The target is a receiver domain protein from Campylobacter.

Target sequence: MTKLNILAIDDDEITLKLLELILAENIYIDDFITAKDGLEAMEILEHRFDINLILLDIYMPRLDGFEFLNNFKQRQYLQDIPIIAISTDISQKQKALEFGVYDFLVKPIIKKPLNKLIKKIANG

Starting minibinder sequence: SPGEKAMIKKLEKQIKKQKAELKEYGKFPDGYLQYVVRVLFKFVDVLIKNVEAQKTDAGKVEALEDFVGFLEIALKLAEIELEKAKAQ

Every structure and change in binding described here is computed, so each is a plausible estimate that has not been measured.

What happens with Glu65→Tyr and Lys76→Tyr in the binder's third helix, where the old residues only graze the target's Lys112 and Leu21, respectively?

Computed binding drops sharply, and the mutant has no reliable placement on the target. Such faint contacts do not explain the loss. The starting sequence remains the working design.

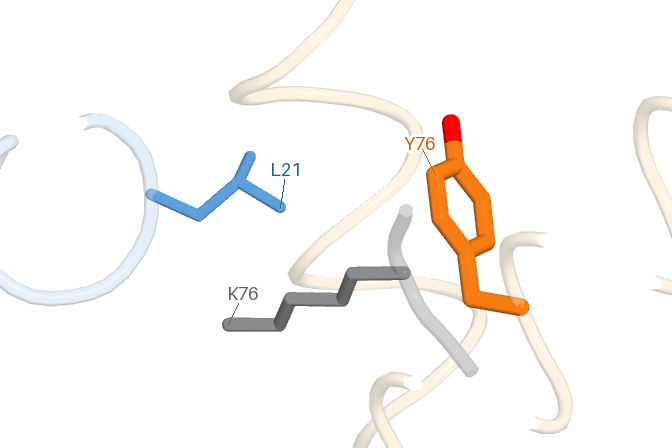
Lys76→Tyr is shown beside target Leu21, with the old side chain gray, the new one orange and the target blue. Here and below, any dashes link polar atoms that lie close in one sampled model; some don't hold up in repeat predictions, and the text doesn't count them.

In the binder's second helix, Phe43 rests on the target's Leu18 and Pro108, and Leu47 on its Pro108 and Ile110. How do Phe43→Leu and Leu47→Arg fare together?

Predicted binding is about level, and the swaps are not kept. The binder shifts: Leu43 makes only faint contact and Phe70 leaves target Leu18 and Pro108. However, Arg47 still meets Pro108 and hydrogen-bonds to the target's Ile109 backbone, while binder Tyr32 gains a hydrogen bond to target Glu13. Polar gains may offset the lost packing.

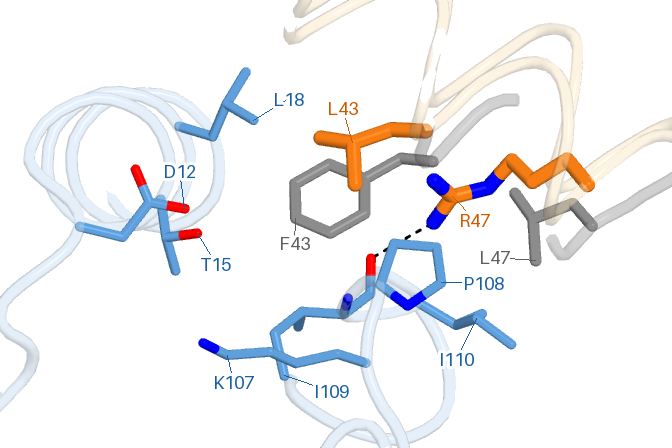
Phe43→Leu and Leu47→Arg appear with target Leu18, Pro108, Ile109 and Ile110.

Binder Val39, in the second helix, lies against target Ile14. What if Val39→Asn is paired with Leu47→Tyr, at the contact with target Pro108 and Ile110?

This is a far poorer predicted binder, with no dependable bound arrangement. A polar amide may suit Ile14 badly, or tyrosine may be too bulky; the pair cannot separate these possibilities.

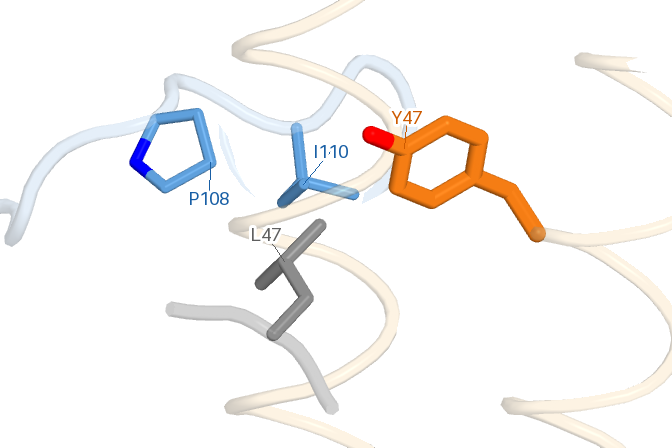
Leu47→Tyr is overlaid on the working design's pose, by target Pro108 and Ile110.

Binder Val36, in the second helix, also meets target Ile14, while Asp66, in the third, meets target Ile110. What comes of Val36→Leu with Asp66→Tyr?

Computed binding goes down. Both contacts survive, Tyr66 hydrogen-bonds to the target backbone at Val106 and Pro108, and binder Lys76 forms a salt bridge with target Glu25. Yet the binder's Val46, Leu47 and Phe70 lose the target's Pro108, Ile110 and Leu18, respectively. That packing may be worth more than the new bonds.

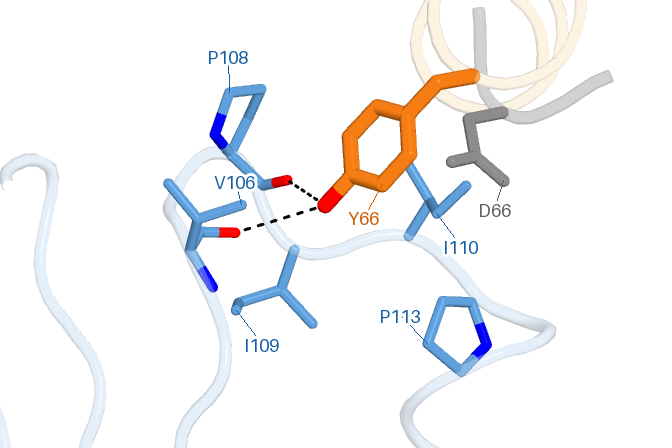
Asp66→Tyr is drawn with target Val106, Pro108 and Ile110.

Tyr32, in the binder's second helix, leans on target Glu13 and hydrogen-bonds to target Lys17. What does Tyr32→Asp do alongside Asp66→Val, at the contact with target Ile110?

The pair is predicted to be very harmful, and no trustworthy complex emerges. Aspartate removes the ring and might repel Glu13, though the valine could also be responsible.

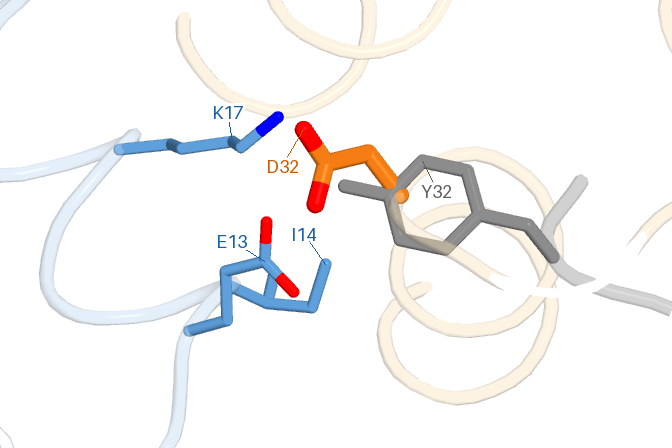
Tyr32→Asp is superimposed on the working design's pose, near target Glu13, Ile14 and Lys17.

Leu40, in the binder's second helix, presses against target Leu18. What is the effect of Leu40→Val alone?

Computed binding falls steeply. Val40 has no lasting contact with the target, and binder Phe70 also loses Leu18. Valine is still hydrophobic but is probably too short to reach.

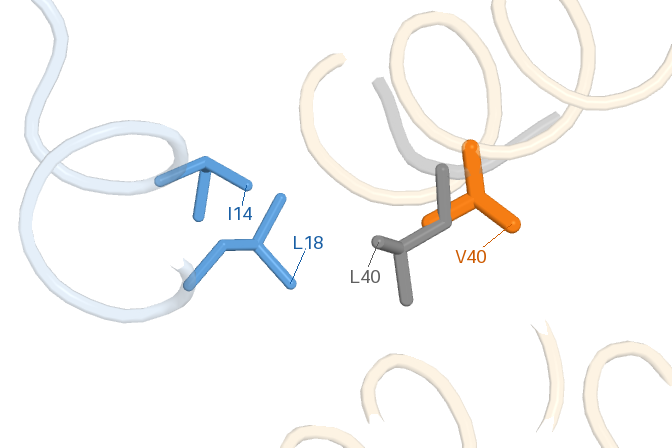
Leu40→Val is shown with target Ile14 and Leu18.

Ala74, in the binder's third helix, just brushes target Leu18. How does Ala74→Thr turn out?

The mutant is a much poorer predicted binder and cannot be placed with confidence. A larger, branched, polar side chain may not fit here, and threonine also favors helices less than alanine does.

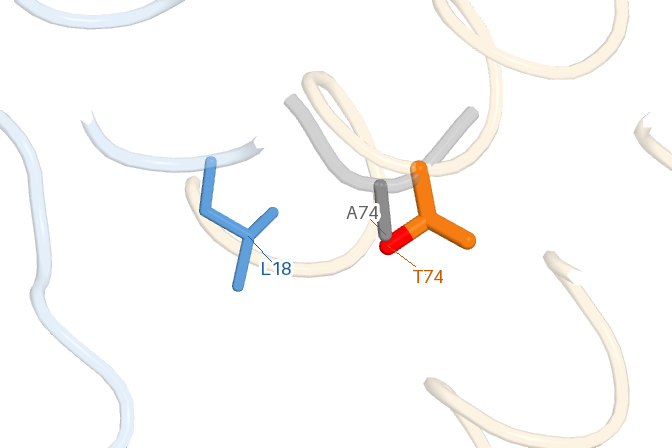
Ala74→Thr appears next to target Leu18.

Binder Phe43 covers target Leu18 and Pro108, while Lys84, in the third helix, sits near the target's similarly charged Lys17. What follows from Phe43→Gln with Lys84→Ser?

Together they are predicted to be harmful. Ser84 makes no stable contact, and Gln43 keeps only Pro108. Binder Phe70 comes away from Pro108, and binder Ile73 from Leu18. Thinner hydrophobic packing seems to outweigh any relief from repulsion.

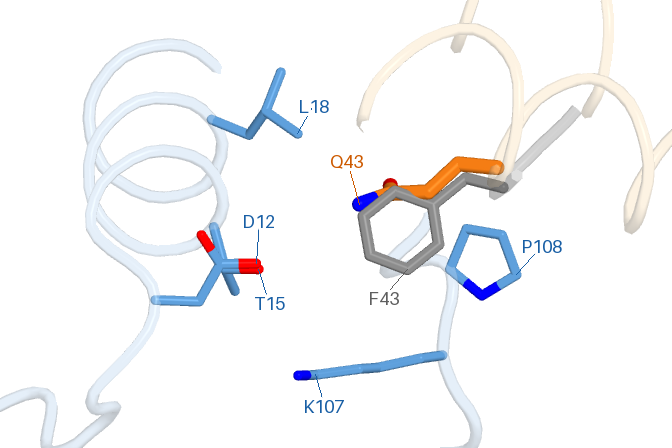
Phe43→Gln is drawn with target Thr15, Leu18 and Pro108.

Binder Leu40 and Phe43 share target Leu18, with Phe43 also reaching target Pro108. What about Leu40→Asn plus Phe43→Trp?

Computed binding plunges, leaving no convincing pose. Asparagine, like valine before it, may fail to replace leucine's hydrophobic reach, and tryptophan may add crowding.

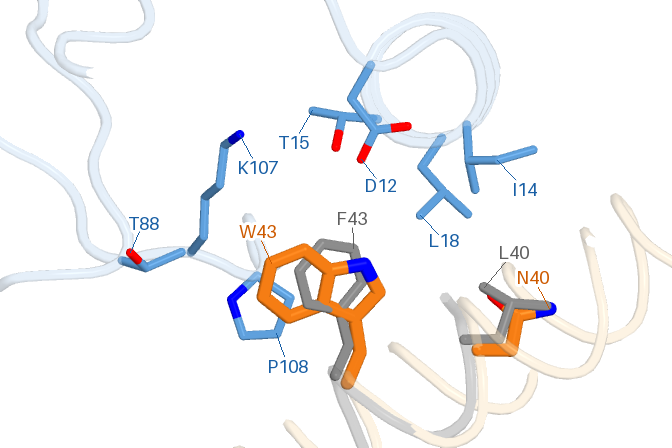
Leu40→Asn and Phe43→Trp are shown with target Ile14, Leu18 and Pro108.

Val46, in the binder's second helix, joins Phe43 on target Pro108. How does Phe43→Leu do when its partner is Val46→Leu?

The result is a far poorer predicted binder. Both leucines touch Pro108, but binder positions 43 and 73 lose target Leu18. Since Phe43→Leu is tolerated alongside Arg47, either Leu46 is costly or the arginine masks the cost of losing the ring.

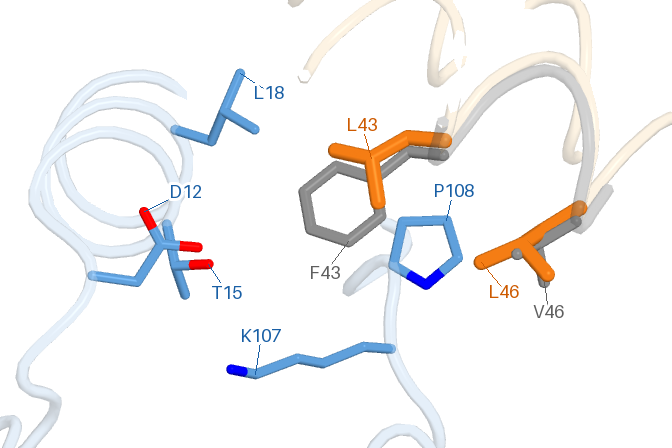
Phe43→Leu and Val46→Leu appear with target Leu18, Lys107 and Pro108.

In the binder's second helix, Val39 touches target Ile14 and Asn50 has no consistent target partner. What do Val39→Arg and Asn50→Arg bring?

Computed binding goes up, and this mutant becomes the working design. Arg39 stays against Ile14 and adds a salt bridge to target Asp12, while Arg50 hydrogen-bonds to the backbone of target Lys107. Arginine's long stem probably preserves packing as its charged tip reaches polar partners, though neither swap can be credited alone.

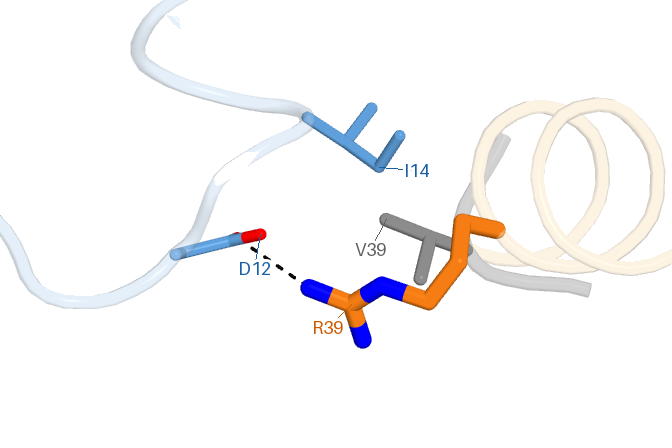
Val39→Arg is shown with target Asp12 and Ile14.

Binder Leu47 lies on target Pro108 and Ile110. What does Leu47→Phe do by itself?

The swap is predicted to be harmful. Phe47 keeps both contacts, but binder Phe70 loses target Leu18, suggesting that the ring disturbs neighboring packing.

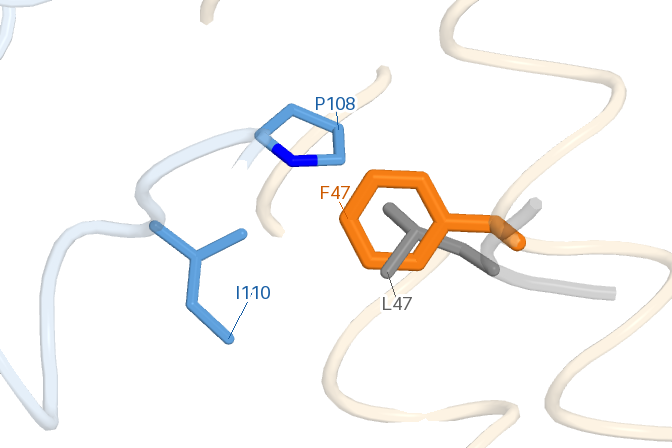
Leu47→Phe is drawn beside target Pro108 and Ile110.

How does the design respond to Val46→Thr, where the binder's valine rests on target Pro108?

It is predicted to be harmless, with no clear gain, so valine stays. Thr46 still meets Pro108, probably because it has nearly the same branched shape.

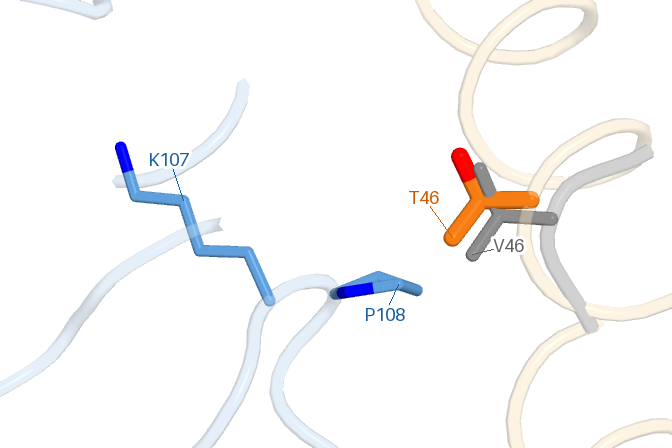
Val46→Thr appears with target Lys107 and Pro108.

Ala53, in the binder's second helix, makes no regular contact with the target. What happens with Ala53→Glu?

Computed binding rises greatly, and Glu53 joins the two arginines in the working design. It has no persistent target partner either, so the contacts do not explain the gain. Longer-range electrostatics or an effect on the binder's own helices is possible.

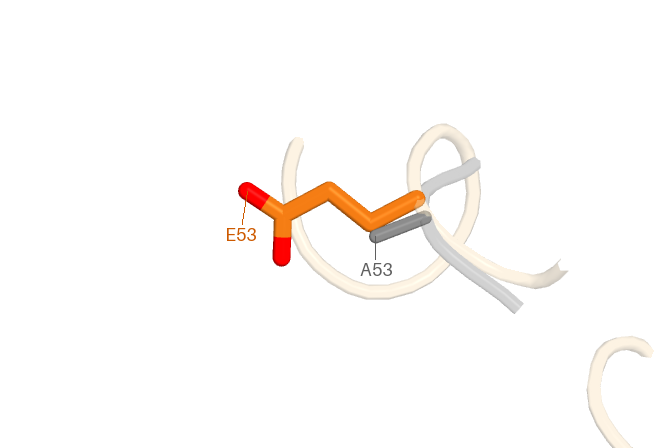
Ala53→Glu is shown with no target residue near enough to draw.

With binder Leu47 on target Pro108 and Ile110, and binder Lys84 near target Lys17, what results from Leu47→Trp and Lys84→Ile?

The combination is predicted to be very harmful. Trp47 retains both partners, and Ile84 has none. Binder Tyr32 loses target Glu13, and binder Phe70 loses target Leu18. Near the binder's N-terminus, Lys10 hydrogen-bonds to the target's Phe32 backbone, Leu11 meets target Lys17, and Glu4 approaches the like charge of target Glu25. A bulky ring may again upset the fit, although Ile84 could contribute.

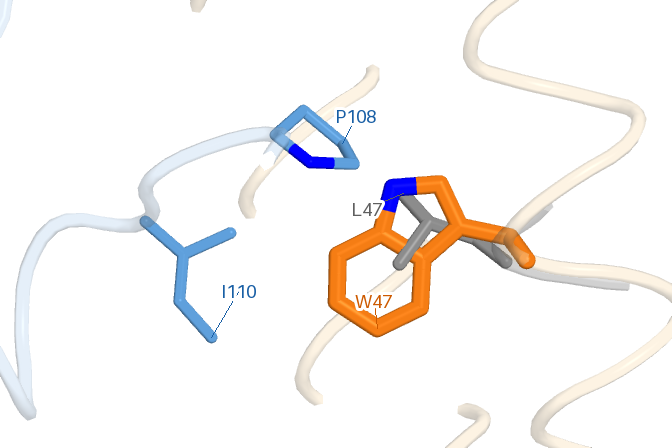
Leu47→Trp is drawn with target Pro108 and Ile110.

Ile73, in the binder's third helix, nestles among the target's Leu18, Leu21 and Ile22. What does Ile73→Thr change?

Computed binding goes far down. Thr73 touches the same residues, but a smaller side chain bearing a hydroxyl probably suits this oily patch poorly.

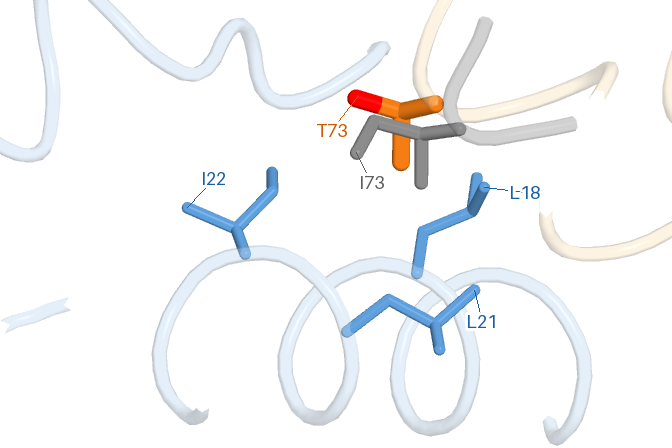
Ile73→Thr appears with target Leu18, Leu21 and Ile22.

The best design overall carries Val39→Arg, Asn50→Arg and Ala53→Glu. It is a far better predicted binder than the start, with a confidently modelled interface.

Final sequence: SPGEKAMIKKLEKQIKKQKAELKEYGKFPDGYLQYVVRRLFKFVDVLIKRVEEQKTDAGKVEALEDFVGFLEIALKLAEIELEKAKAQ

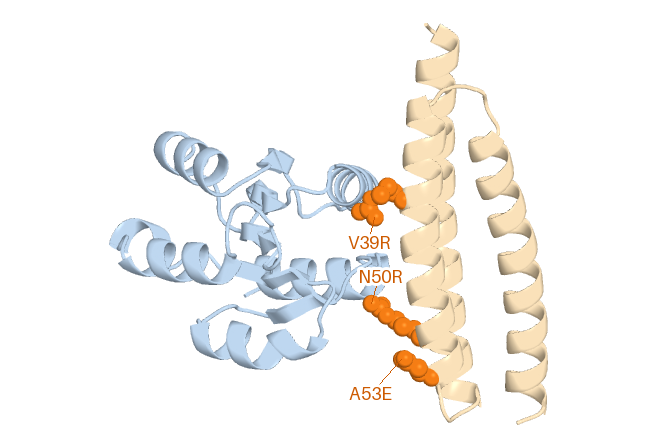
The whole final complex shows the target in pale blue, the binder in pale orange and the side chains that differ from the start as orange spheres.

For this target, the predictions favor a closely fitted hydrophobic face over its Ile14, Leu18, Leu21, Ile22, Pro108 and Ile110. On the binder, single swaps support leucine's reach at 40, leucine over an aromatic ring at 47, a nonpolar isoleucine at 73 and a small alanine at 74, while 46 accepts valine or threonine. Phenylalanine remains the safest choice at 43, though it is never changed alone. Val36, Phe70, Leu77 and Ile80 complete the modelled face.

Around it, the predictions favor arginines at binder positions 39 and 50 together, reaching target Asp12 and the Lys107 backbone, and glutamate at 53 for reasons that remain unclear. The binder's Tyr32, Lys76 and Glu81 pair with the target's Glu13, Glu25 and Lys17, respectively. The predictions argue against shorter or more polar side chains facing target Leu18, bulky rings at binder position 47, and counting on new hydrogen bonds to improve a design that loses hydrophobic packing.